# A Minibinder Against an MmpS Family Transport Accessory Protein

The target was an MmpS family transport accessory protein from Sphingobacterium, possibly one domain of it.

Target sequence: MKNLRNLSLILLSLTFTLSSCSKDDEPTPGSETKEVQYKIIGSTGVNISTIVYYDGDTPVSKTGNFGSEWTSEAKISTKTPMISANGMGPNDNSTLKAQIIVDGKVVKESAASTGKILQTNVSLF

Starting binder sequence: SRKRRRKKIIKAIKQQFQQMFQEEYKEVFKKIFKIKKKILKENGEEPTEEIKKLLQKYIQKTIQKPQKKQKKIYKKMLKIIEKIEKR

Predicted starting complex, target first:
């Protein structure tokens, strides 16, 4: 189970191969800015307590008692859409998942984590 | 009262653990941002699907270790709170 080294070699190999392509003066911008909304969804009785997400290039964090569902402001501008959240549920069947929403549609959703101690994350980059 | 004092202590413990968790996640997010920025700068304006998949795997691996650590710390916090509630 030594997959860390293979992943590093693949990343290095891809970087080496791709850097031989040179063209006109336009440096590659990397990724485009997206307008997103984040949503965290827990099952009944879950309390979401910690949320961290990108707004622009900067992580923003919140702590508190957000209940079983939390939604960010409608349009967050970022090149790095990503959110992580923690919560606690009343039983082993409690769930927590995260969504990234673009133009009112869910474009990425995490697999639901399960248990009394809940953690989720999702990224679109 | 004793009951109200106990509730204040438990609330303070929970808030301290939540603060520690958010600060660790912010540092992990800063690390992930730097890795993404470097990979995209070195590999062009539109990464291939293979590069996107590798970046996603790298992100998940980078966040997985602190998530496992935090789950263990949460379990310890719950034991501390249980001891306080029994006193």
């Amino acid at each position: 189970m030594k997959n860390l080294r293979n992943l590093s070699l693949i990343l290095l190999s891809l970087t080496f191969t791709l850097s031989s392509c040179s063209k006109d003066d336009e440096p590659t911008p990397g990724s485009e800015t997206k307008e997103v909304q984040y949503k965290i969804i827990g099952s009944t009785g879950v309390n979401i307590s910690t949320i961290v997400y990108y707004d622009g290039d900067t992580p923003v964090s919140k702590t508190g008692n957000f209940g079983s569902e939390w939604t960010s402001e409608a349009k967050i501008s970022t090149k790095t859409p990503m959110i992580s959240a923690n919560g606690m549920g009343p039983n082993d069947n409690s769930t927590l998942k995260a969504q990234i929403i673009v133009d009112g549609k869910v474009v990425k959703e995490s697999a639901a984590s399960t248990g009394k101690i809940l953690q989720t994350n999702v990224s679109l980059f | 009262s004793r009951k109200r004092r106990r509730k204040k202590i438990i609330k303070a413990i929970k808030q301290q653990f939540q603060q520690m968790f958010q600060e660790e996640y912010k540092e992990v997010f800063k690390k992930i941002f730097k890795i993404k920025k470097k990979i995209l700068k070195e590999n062009g304006e539109e990464p291939t699907e293979e590069i996107k998949k590798l970046l996603q795997k790298y992100i998940q691996k980078t966040i997985q270790k602190p998530q496992k650590k935090q789950k263990k710390i949460y379990k310890k916090m719950l034991k501390i709170i249980e001891k306080i509630e029994k006193r």

All structures and binding outcomes below came from a structure prediction model; none was measured.

## Lysine 36 to arginine, glutamate 46 to isoleucine

In silico, the affinity of the mutant with lysine 36 to arginine and glutamate 46 to isoleucine improved greatly over the starting design. In helix 1, Lys36 had hydrogen-bonded to the backbone of target Lys79 and lain against Thr80 and Phe125; Arg36 kept only the latter two contacts. In the loop between the helices, Glu46 had made little contact with target Thr28, while Ile46 packed against it. These modest changes did not explain so large a gain, nor could the credit be divided. Both mutations were carried forward.

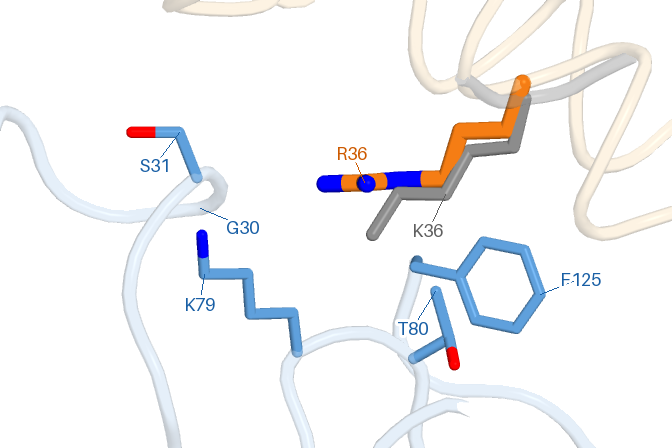
Close-up of lysine 36 to arginine, old side chain gray and new one orange, with target Gly30, Ser31, Lys79, Thr80 and Phe125 in blue. These views use one predicted model apiece and draw its polar contacts as dashes; a bond that most other predictions lack is treated as absent in the text.

## Glutamine 56 to glutamate

The binder with glutamine 56 to glutamate was predicted to outbind the incumbent. Gln56, in helix 2, had hydrogen-bonded to target Ser123 and to the backbone of Phe125. Glu56 kept the Ser123 bond but lost the other. The pose also shifted: binder Gln70 gained contacts with target Asn86 and Gln119, and Met77 reached Met88. Those gains, rather than anything at position 56 itself, may account for the result. Glu56 joined the incumbent.

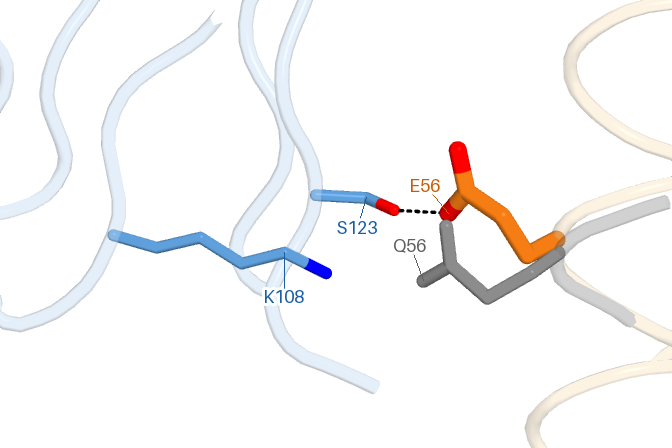
Close-up of glutamine 56 to glutamate, with target Lys108 and Ser123.

## Glutamine 22 to alanine, arginine 36 to tyrosine

With glutamine 22 to alanine and arginine 36 to tyrosine swapped in, the binder ended up far weaker than the incumbent, by prediction. Gln22, in helix 1, had hydrogen-bonded to target Ser61 and Thr63, and Arg36 had packed on Thr80 and Phe125. The model could not settle on a placement for the mutant, so there were no reliable new contacts to compare. Alanine cannot replace glutamine's side-chain hydrogen bonds, which may have contributed, but the pair was not separated. The incumbent stayed unchanged.

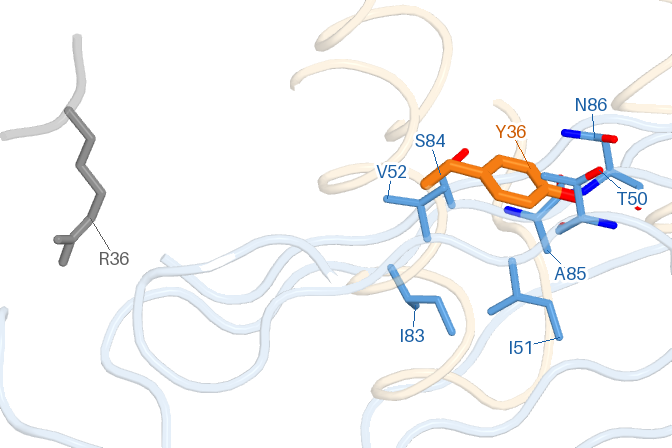
Close-up of arginine 36 to tyrosine, with target residues Thr50 to Val52 and Ile83 to Asn86.

## Glutamine 70 to methionine, lysine 75 to arginine

In silico, the affinity of the mutant with glutamine 70 to methionine and lysine 75 to arginine declined sharply relative to the incumbent. Both positions lie in helix 2. Gln70 had hydrogen-bonded to target Asn86 and Gln119, while Lys75 had only grazed Ile117. The predicted docking became unreliable. Methionine's nonpolar side chain cannot make glutamine's hydrogen bonds, a likely handicap opposite two polar residues, though the arginine's share remained unknown. Neither mutation was kept.

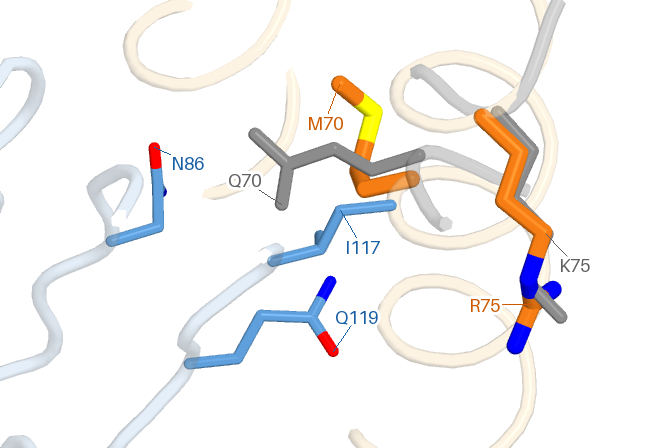
Close-up of glutamine 70 to methionine and lysine 75 to arginine, with target Asn86, Ile117 and Gln119.

## Glutamine 22 to alanine, tyrosine 74 to methionine

The binder with glutamine 22 to alanine and tyrosine 74 to methionine was predicted to outbind the incumbent. Ala22 gave up the hydrogen bonds to target Ser61 and Thr63, leaving only slight contact there. In helix 2, Tyr74 had packed on target Met88 and Ile117; Met74 kept both and added Asn86. A nonpolar side chain plausibly suited the Met88 and Ile117 surface, but the two mutations were scored together. Both entered the incumbent, so Ala22 was now accepted in this new pairing.

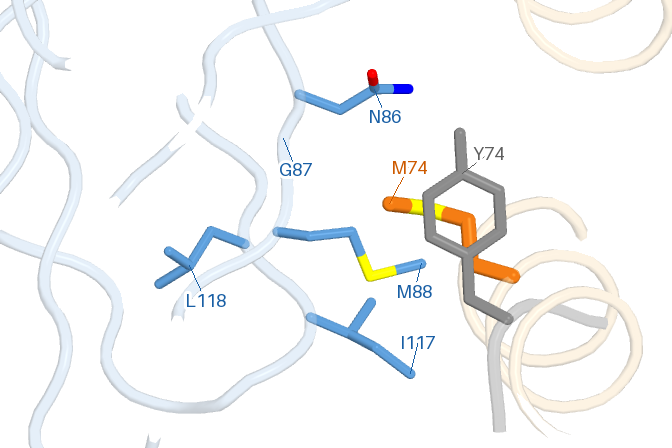
Close-up of tyrosine 74 to methionine, with target Asn86, Gly87, Met88, Ile117 and Leu118.

## Arginine 36 to tyrosine, proline 47 to methionine

With arginine 36 to tyrosine and proline 47 to methionine swapped in, the binder ended up stronger than the incumbent, by prediction. Tyr36 kept the contacts with target Thr80 and Phe125 and added Ser31. In the loop, Pro47 had made no lasting contact; Met47 packed on target Gly30, and its backbone hydrogen-bonded to Thr28. Nearby, the backbone of binder Glu45 also bonded to that of Gly30. An aromatic ring beside Phe125 was a plausible help, though the loop contacts may have mattered as much. Both mutations were carried forward, placing Tyr36 alongside Ala22 after all.

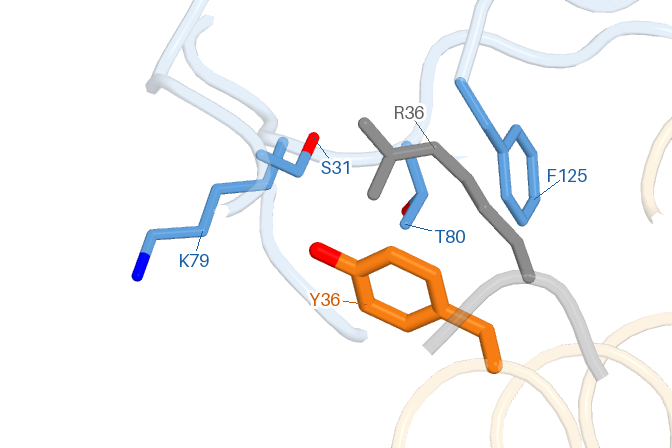
Close-up of arginine 36 to tyrosine, with target Ser31, Lys79, Thr80 and Phe125.

## Isoleucine 32 to valine, lysine 71 to arginine

In silico, the affinity of the mutant with isoleucine 32 to valine and lysine 71 to arginine was about on par with the incumbent's. In helix 1, Ile32 had packed on target Met82 and Phe125; the smaller Val32 kept only Phe125. In helix 2, Lys71 had packed on Ile117, and Arg71 added packing and a hydrogen bond to Gln119. The loss at one position may have offset the gain at the other. The incumbent was retained.

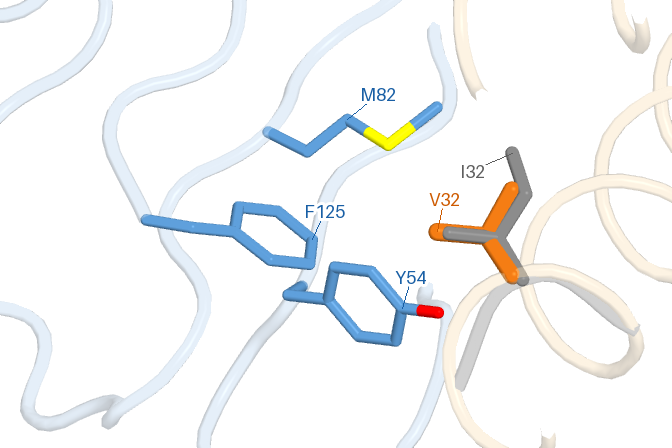
Close-up of isoleucine 32 to valine, with target Tyr54, Met82 and Phe125.

## Lysine 71 to arginine

The binder with lysine 71 to arginine was predicted to roughly match the incumbent. Tested alone, Arg71 again kept target Ile117 and gained packing and a hydrogen bond with Gln119. Two contacts far from the mutation, from binder Ile39 to target Leu11 and from Tyr58 to Leu7, dropped out. Both side chains are long and positively charged, which may be why the exchange mattered so little. Lys71 stayed.

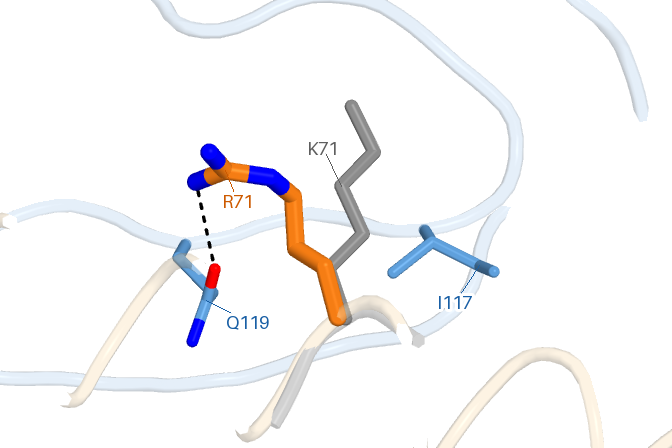
Close-up of lysine 71 to arginine, with target Ile117 and Gln119.

## Phenylalanine 21 to proline

With phenylalanine 21 to proline swapped in, the binder ended up far weaker than the incumbent, by prediction. Phe21, in helix 1, had made only faint contact with target Thr50 and Asn86, so lost contacts were a poor explanation. Proline disrupts helices, and the likelier cause was damage to the helix that carried much of the interface. The model gave no trustworthy placement for this mutant, and Phe21 was kept.

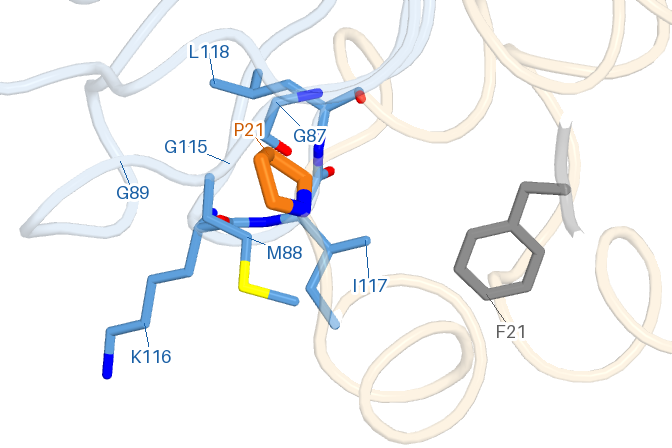
Close-up of phenylalanine 21 to proline, with target Gly87, Met88, Gly89 and Gly115 to Leu118.

## Isoleucine 59 to alanine, lysine 71 to arginine

In silico, the affinity of the mutant with isoleucine 59 to alanine and lysine 71 to arginine declined sharply relative to the incumbent. Ile59, in helix 2, had packed on target Met82, Ser123 and Phe125. With Ala59 the predicted docking fell apart. Since lysine 71 to arginine had made little difference alone, suspicion fell on the alanine, probably too small to fill the space isoleucine had occupied. The incumbent kept both original residues.

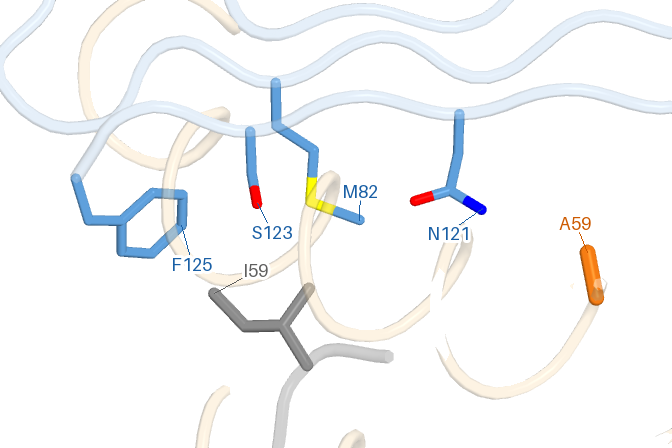
Close-up of isoleucine 59 to alanine, with target Met82, Asn121, Ser123 and Phe125.

## Leucine 55 to isoleucine, lysine 72 to proline

The binder with leucine 55 to isoleucine and lysine 72 to proline was predicted to underperform the incumbent by a wide margin. Both positions lie in helix 2. Leu55 had packed on target Phe125, while Lys72 had no lasting target contact. The mutant could not be placed reliably. Proline within a helix was the more probable culprit, but the leucine change was never tested apart from it. Neither mutation was adopted.

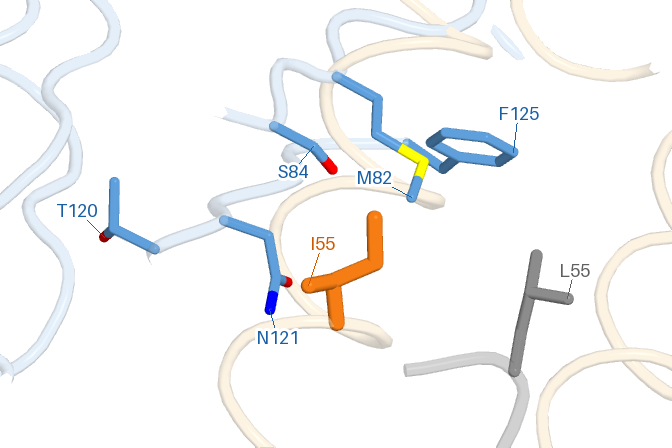
Close-up of leucine 55 to isoleucine, with target Met82, Ser84, Thr120, Asn121 and Phe125.

## Phenylalanine 33 to histidine, isoleucine 39 to valine

With phenylalanine 33 to histidine and isoleucine 39 to valine swapped in, the binder ended up binding much like the incumbent, by prediction. Both changes were in helix 1. His33 kept Phe33's contacts with target Tyr54, Asp57 and Thr80, and Val39 kept Ile39's packing on Leu11 and Leu12. Histidine is also aromatic, and valine is close to isoleucine in shape, which may explain the tolerance. The incumbent stood.

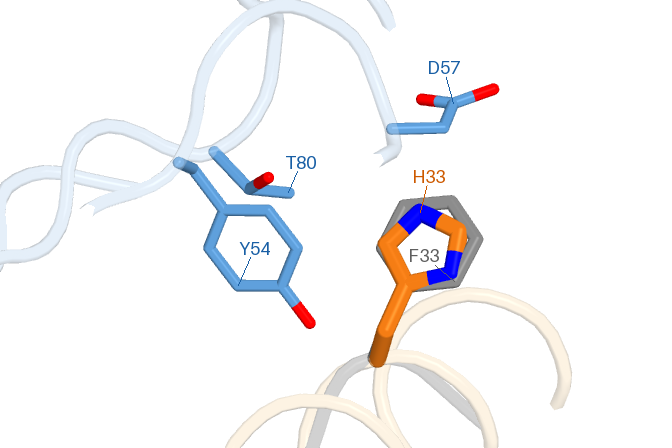
Close-up of phenylalanine 33 to histidine, with target Tyr54, Asp57 and Thr80.

## Isoleucine 46 to glutamate, isoleucine 51 to valine

In silico, the affinity of the mutant with isoleucine 46 to glutamate and isoleucine 51 to valine was about on par with the incumbent's. Ile46 had packed on target Pro27; Glu46 only skimmed Thr28 and Gly30. At the start of helix 2, Val51 lost Ile51's contact with target Thr15. Binder Tyr25 also lost contacts with Thr50 and Asn86. The contact losses pointed toward a weaker binder, so they did not explain the result. Both isoleucines stayed.

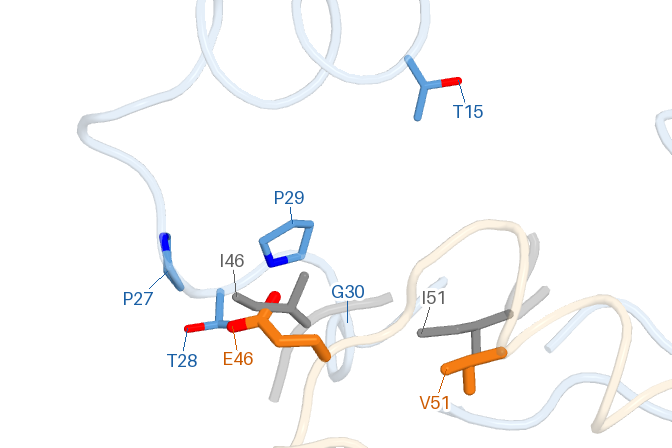
Close-up of isoleucine 46 to glutamate and isoleucine 51 to valine, with target Thr15 and Pro27 to Gly30.

## Lysine 30 to alanine, isoleucine 51 to leucine

The binder with lysine 30 to alanine and isoleucine 51 to leucine was predicted to roughly match the incumbent. Lys30, in helix 1, had packed on target Pro59; Ala30 left only a light touch on Tyr54. Leu51 kept Thr15 and added Leu18. The extra nonpolar contact may have compensated for the shortened side chain. The incumbent was not replaced.

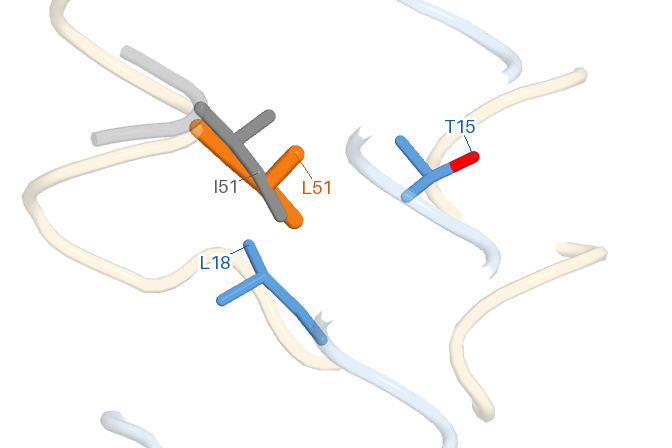
Close-up of isoleucine 51 to leucine, with target Thr15 and Leu18.

## Phenylalanine 29 to isoleucine, isoleucine 39 to leucine

With phenylalanine 29 to isoleucine and isoleucine 39 to leucine swapped in, the binder ended up far weaker than the incumbent, by prediction. Phe29, in helix 1, had packed on target Val52, Tyr53, Tyr54, Pro59, Met82, Ile83 and Ser84. Ile29 lost Tyr53, Ile83 and Ser84, though its backbone still bonded to Tyr54. Leu39 lost Leu11 and Leu12, and some loop contacts vanished. Isoleucine lacks phenylalanine's broad aromatic ring, a plausible part of the cause. Both original residues were kept.

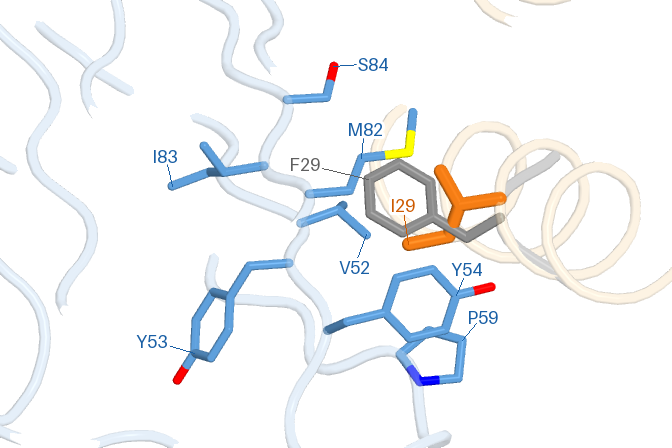
Close-up of phenylalanine 29 to isoleucine, with target Val52, Tyr53, Tyr54, Pro59, Met82, Ile83 and Ser84.

## Tyrosine 25 to serine, leucine 54 to valine

In silico, the affinity of the mutant with tyrosine 25 to serine and leucine 54 to valine declined sharply relative to the incumbent. Tyr25, in helix 1, had packed on target Thr50, Val52, Ser84 and Asn86 and hydrogen-bonded to Asn86. Leu54, in helix 2, had packed on Leu11 and Leu14. No dependable docking was predicted for the mutant. Serine is far too small to span tyrosine's contacts, the likelier problem, though the two changes were not separated. The incumbent remained.

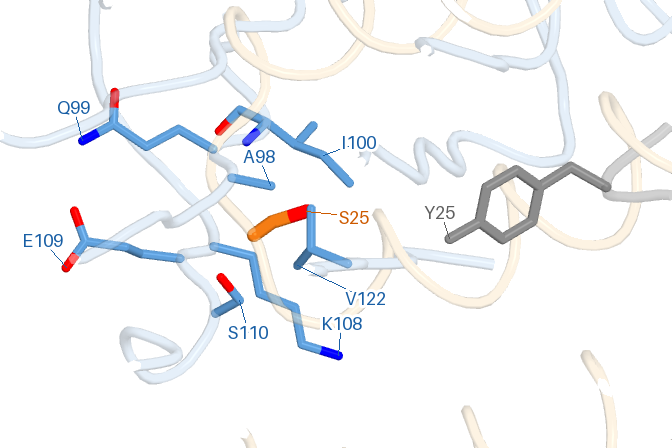
Close-up of tyrosine 25 to serine, with target Ala98 to Ile100, Lys108 to Ser110 and Val122.

## Glutamate 45 to glutamine, isoleucine 59 to valine

The binder with glutamate 45 to glutamine and isoleucine 59 to valine was predicted to roughly match the incumbent. In the loop, Gln45 kept the backbone-to-backbone hydrogen bond with target Gly30, which did not depend on the side chain. Val59 kept Met82 and Phe125 but lost Ser123. Valine probably retained enough nonpolar bulk at position 59. The incumbent was left as it was.

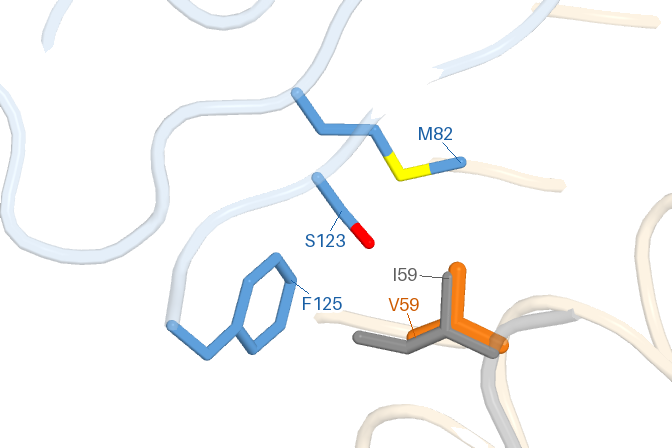
Close-up of isoleucine 59 to valine, with target Met82, Ser123 and Phe125.

## Lysine 26 to aspartate, lysine 31 to leucine

With lysine 26 to aspartate and lysine 31 to leucine swapped in, the binder ended up far weaker than the incumbent, by prediction. Both lie in helix 1. Lys26 had packed on target Val52, Pro59 and Ser61; Lys31 had scarcely met Leu4. The model lost confidence in the docking. Aspartate is shorter and oppositely charged, so it probably could not replace Lys26's packing, but the leucine's effect was not isolated. Both lysines stayed.

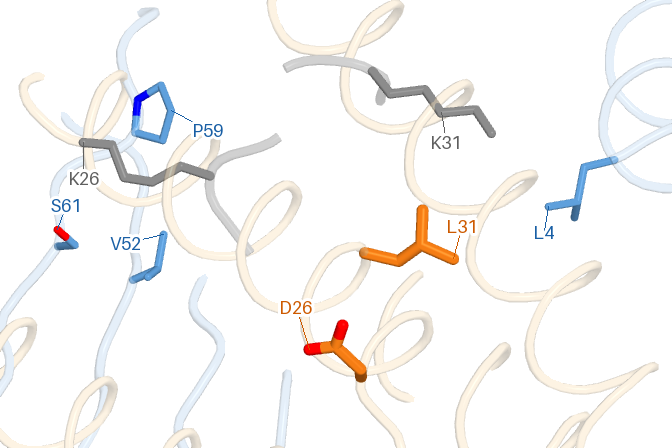
Close-up of lysine 26 to aspartate and lysine 31 to leucine, with target Leu4, Val52, Pro59 and Ser61.

## Lysine 30 to arginine, glutamate 45 to tyrosine

In silico, the affinity of the mutant with lysine 30 to arginine and glutamate 45 to tyrosine declined sharply relative to the incumbent. Lys30 had packed on target Pro59, and Glu45 had held Gly30 through its backbone. The predicted placement was again unreliable. Position 30 had tolerated alanine in another pairing, so the bulky tyrosine in the loop was the likelier cause, though this was not proven. Neither mutation was adopted.

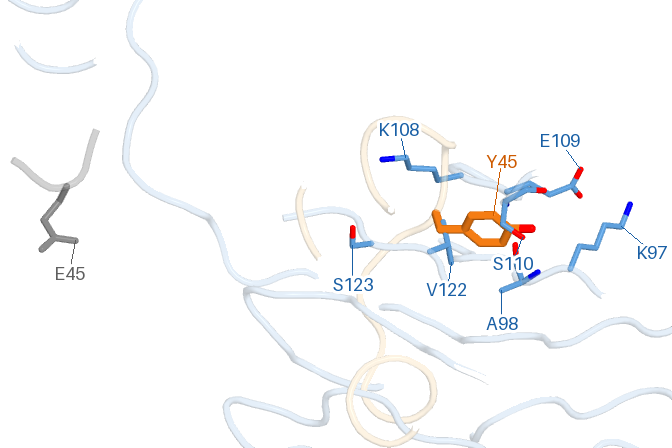
Close-up of glutamate 45 to tyrosine, with target Lys97, Ala98, Lys108 to Ser110, Val122 and Ser123.

## The final design

The best design overall was the incumbent formed by arginine 36 to tyrosine and proline 47 to methionine. Relative to the start it carried Ala22, Tyr36, Ile46, Met47, Glu56 and Met74, and its predicted affinity was far better.

Final binder sequence: SRKRRRKKIIKAIKQQFQQMFAEEYKEVFKKIFKIYKKILKENGEIMTEEIKKLLEKYIQKTIQKPQKKQKKIMKKMLKIIEKIEKR

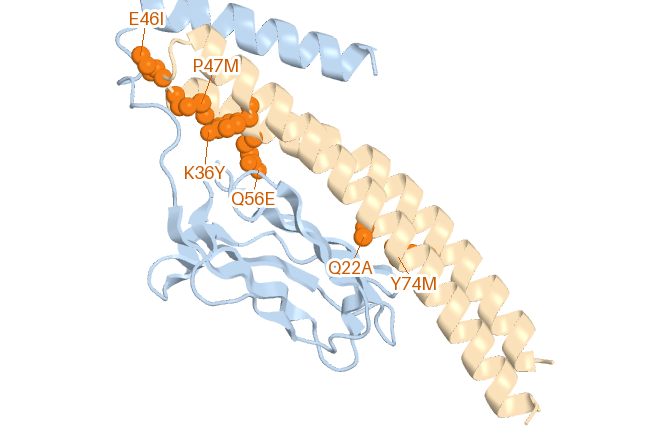
The whole final complex, target pale blue and binder pale orange, with side chains that differ from the start shown as orange spheres.

## What this target wants from a binder

The predictions favored a helix 1 face built around large side chains. Phe29 had the broadest contacts, spanning target Val52 to Tyr54, Pro59 and Met82 to Ser84, and its replacement by isoleucine coincided with a large predicted loss. Tyr25 and Lys26 also appeared to need their reach, with the caution that all three were changed only in pairs. Position 33 accepted histidine in place of phenylalanine, and position 36 ended as tyrosine beside Ser31, Thr80 and Phe125.

In helix 2, position 59 favored a branched nonpolar side chain against Met82 and Phe125: valine was tolerated, while alanine probably was not. Met74 suited Met88 and Ile117, and Gln70 looked worth keeping for its hydrogen bonds to Asn86 and Gln119. Glu56, the one accepted mutation tested alone, formed a salt bridge with Lys108 in the final model. Positions 51 and 71 tolerated similar side chains with little predicted change.

In the loop, the backbones of Glu45 and Met47 held Gly30 and Thr28. Glutamine was acceptable at 45, while tyrosine came with a steep decline. Ile46 entered with a large gain, yet returning to glutamate later, alongside another mutation, made little difference, so its own value stayed uncertain.

The predictions advised against proline inside either helix, most clearly at position 21, and against shrinking the large side chains that fill the interface. They also showed that partners matter: Ala22 and Tyr36 failed together at first, yet both sat in the final design once Met74 and Met47 were present. A mutation that fails in one pairing may deserve another trial in a different background.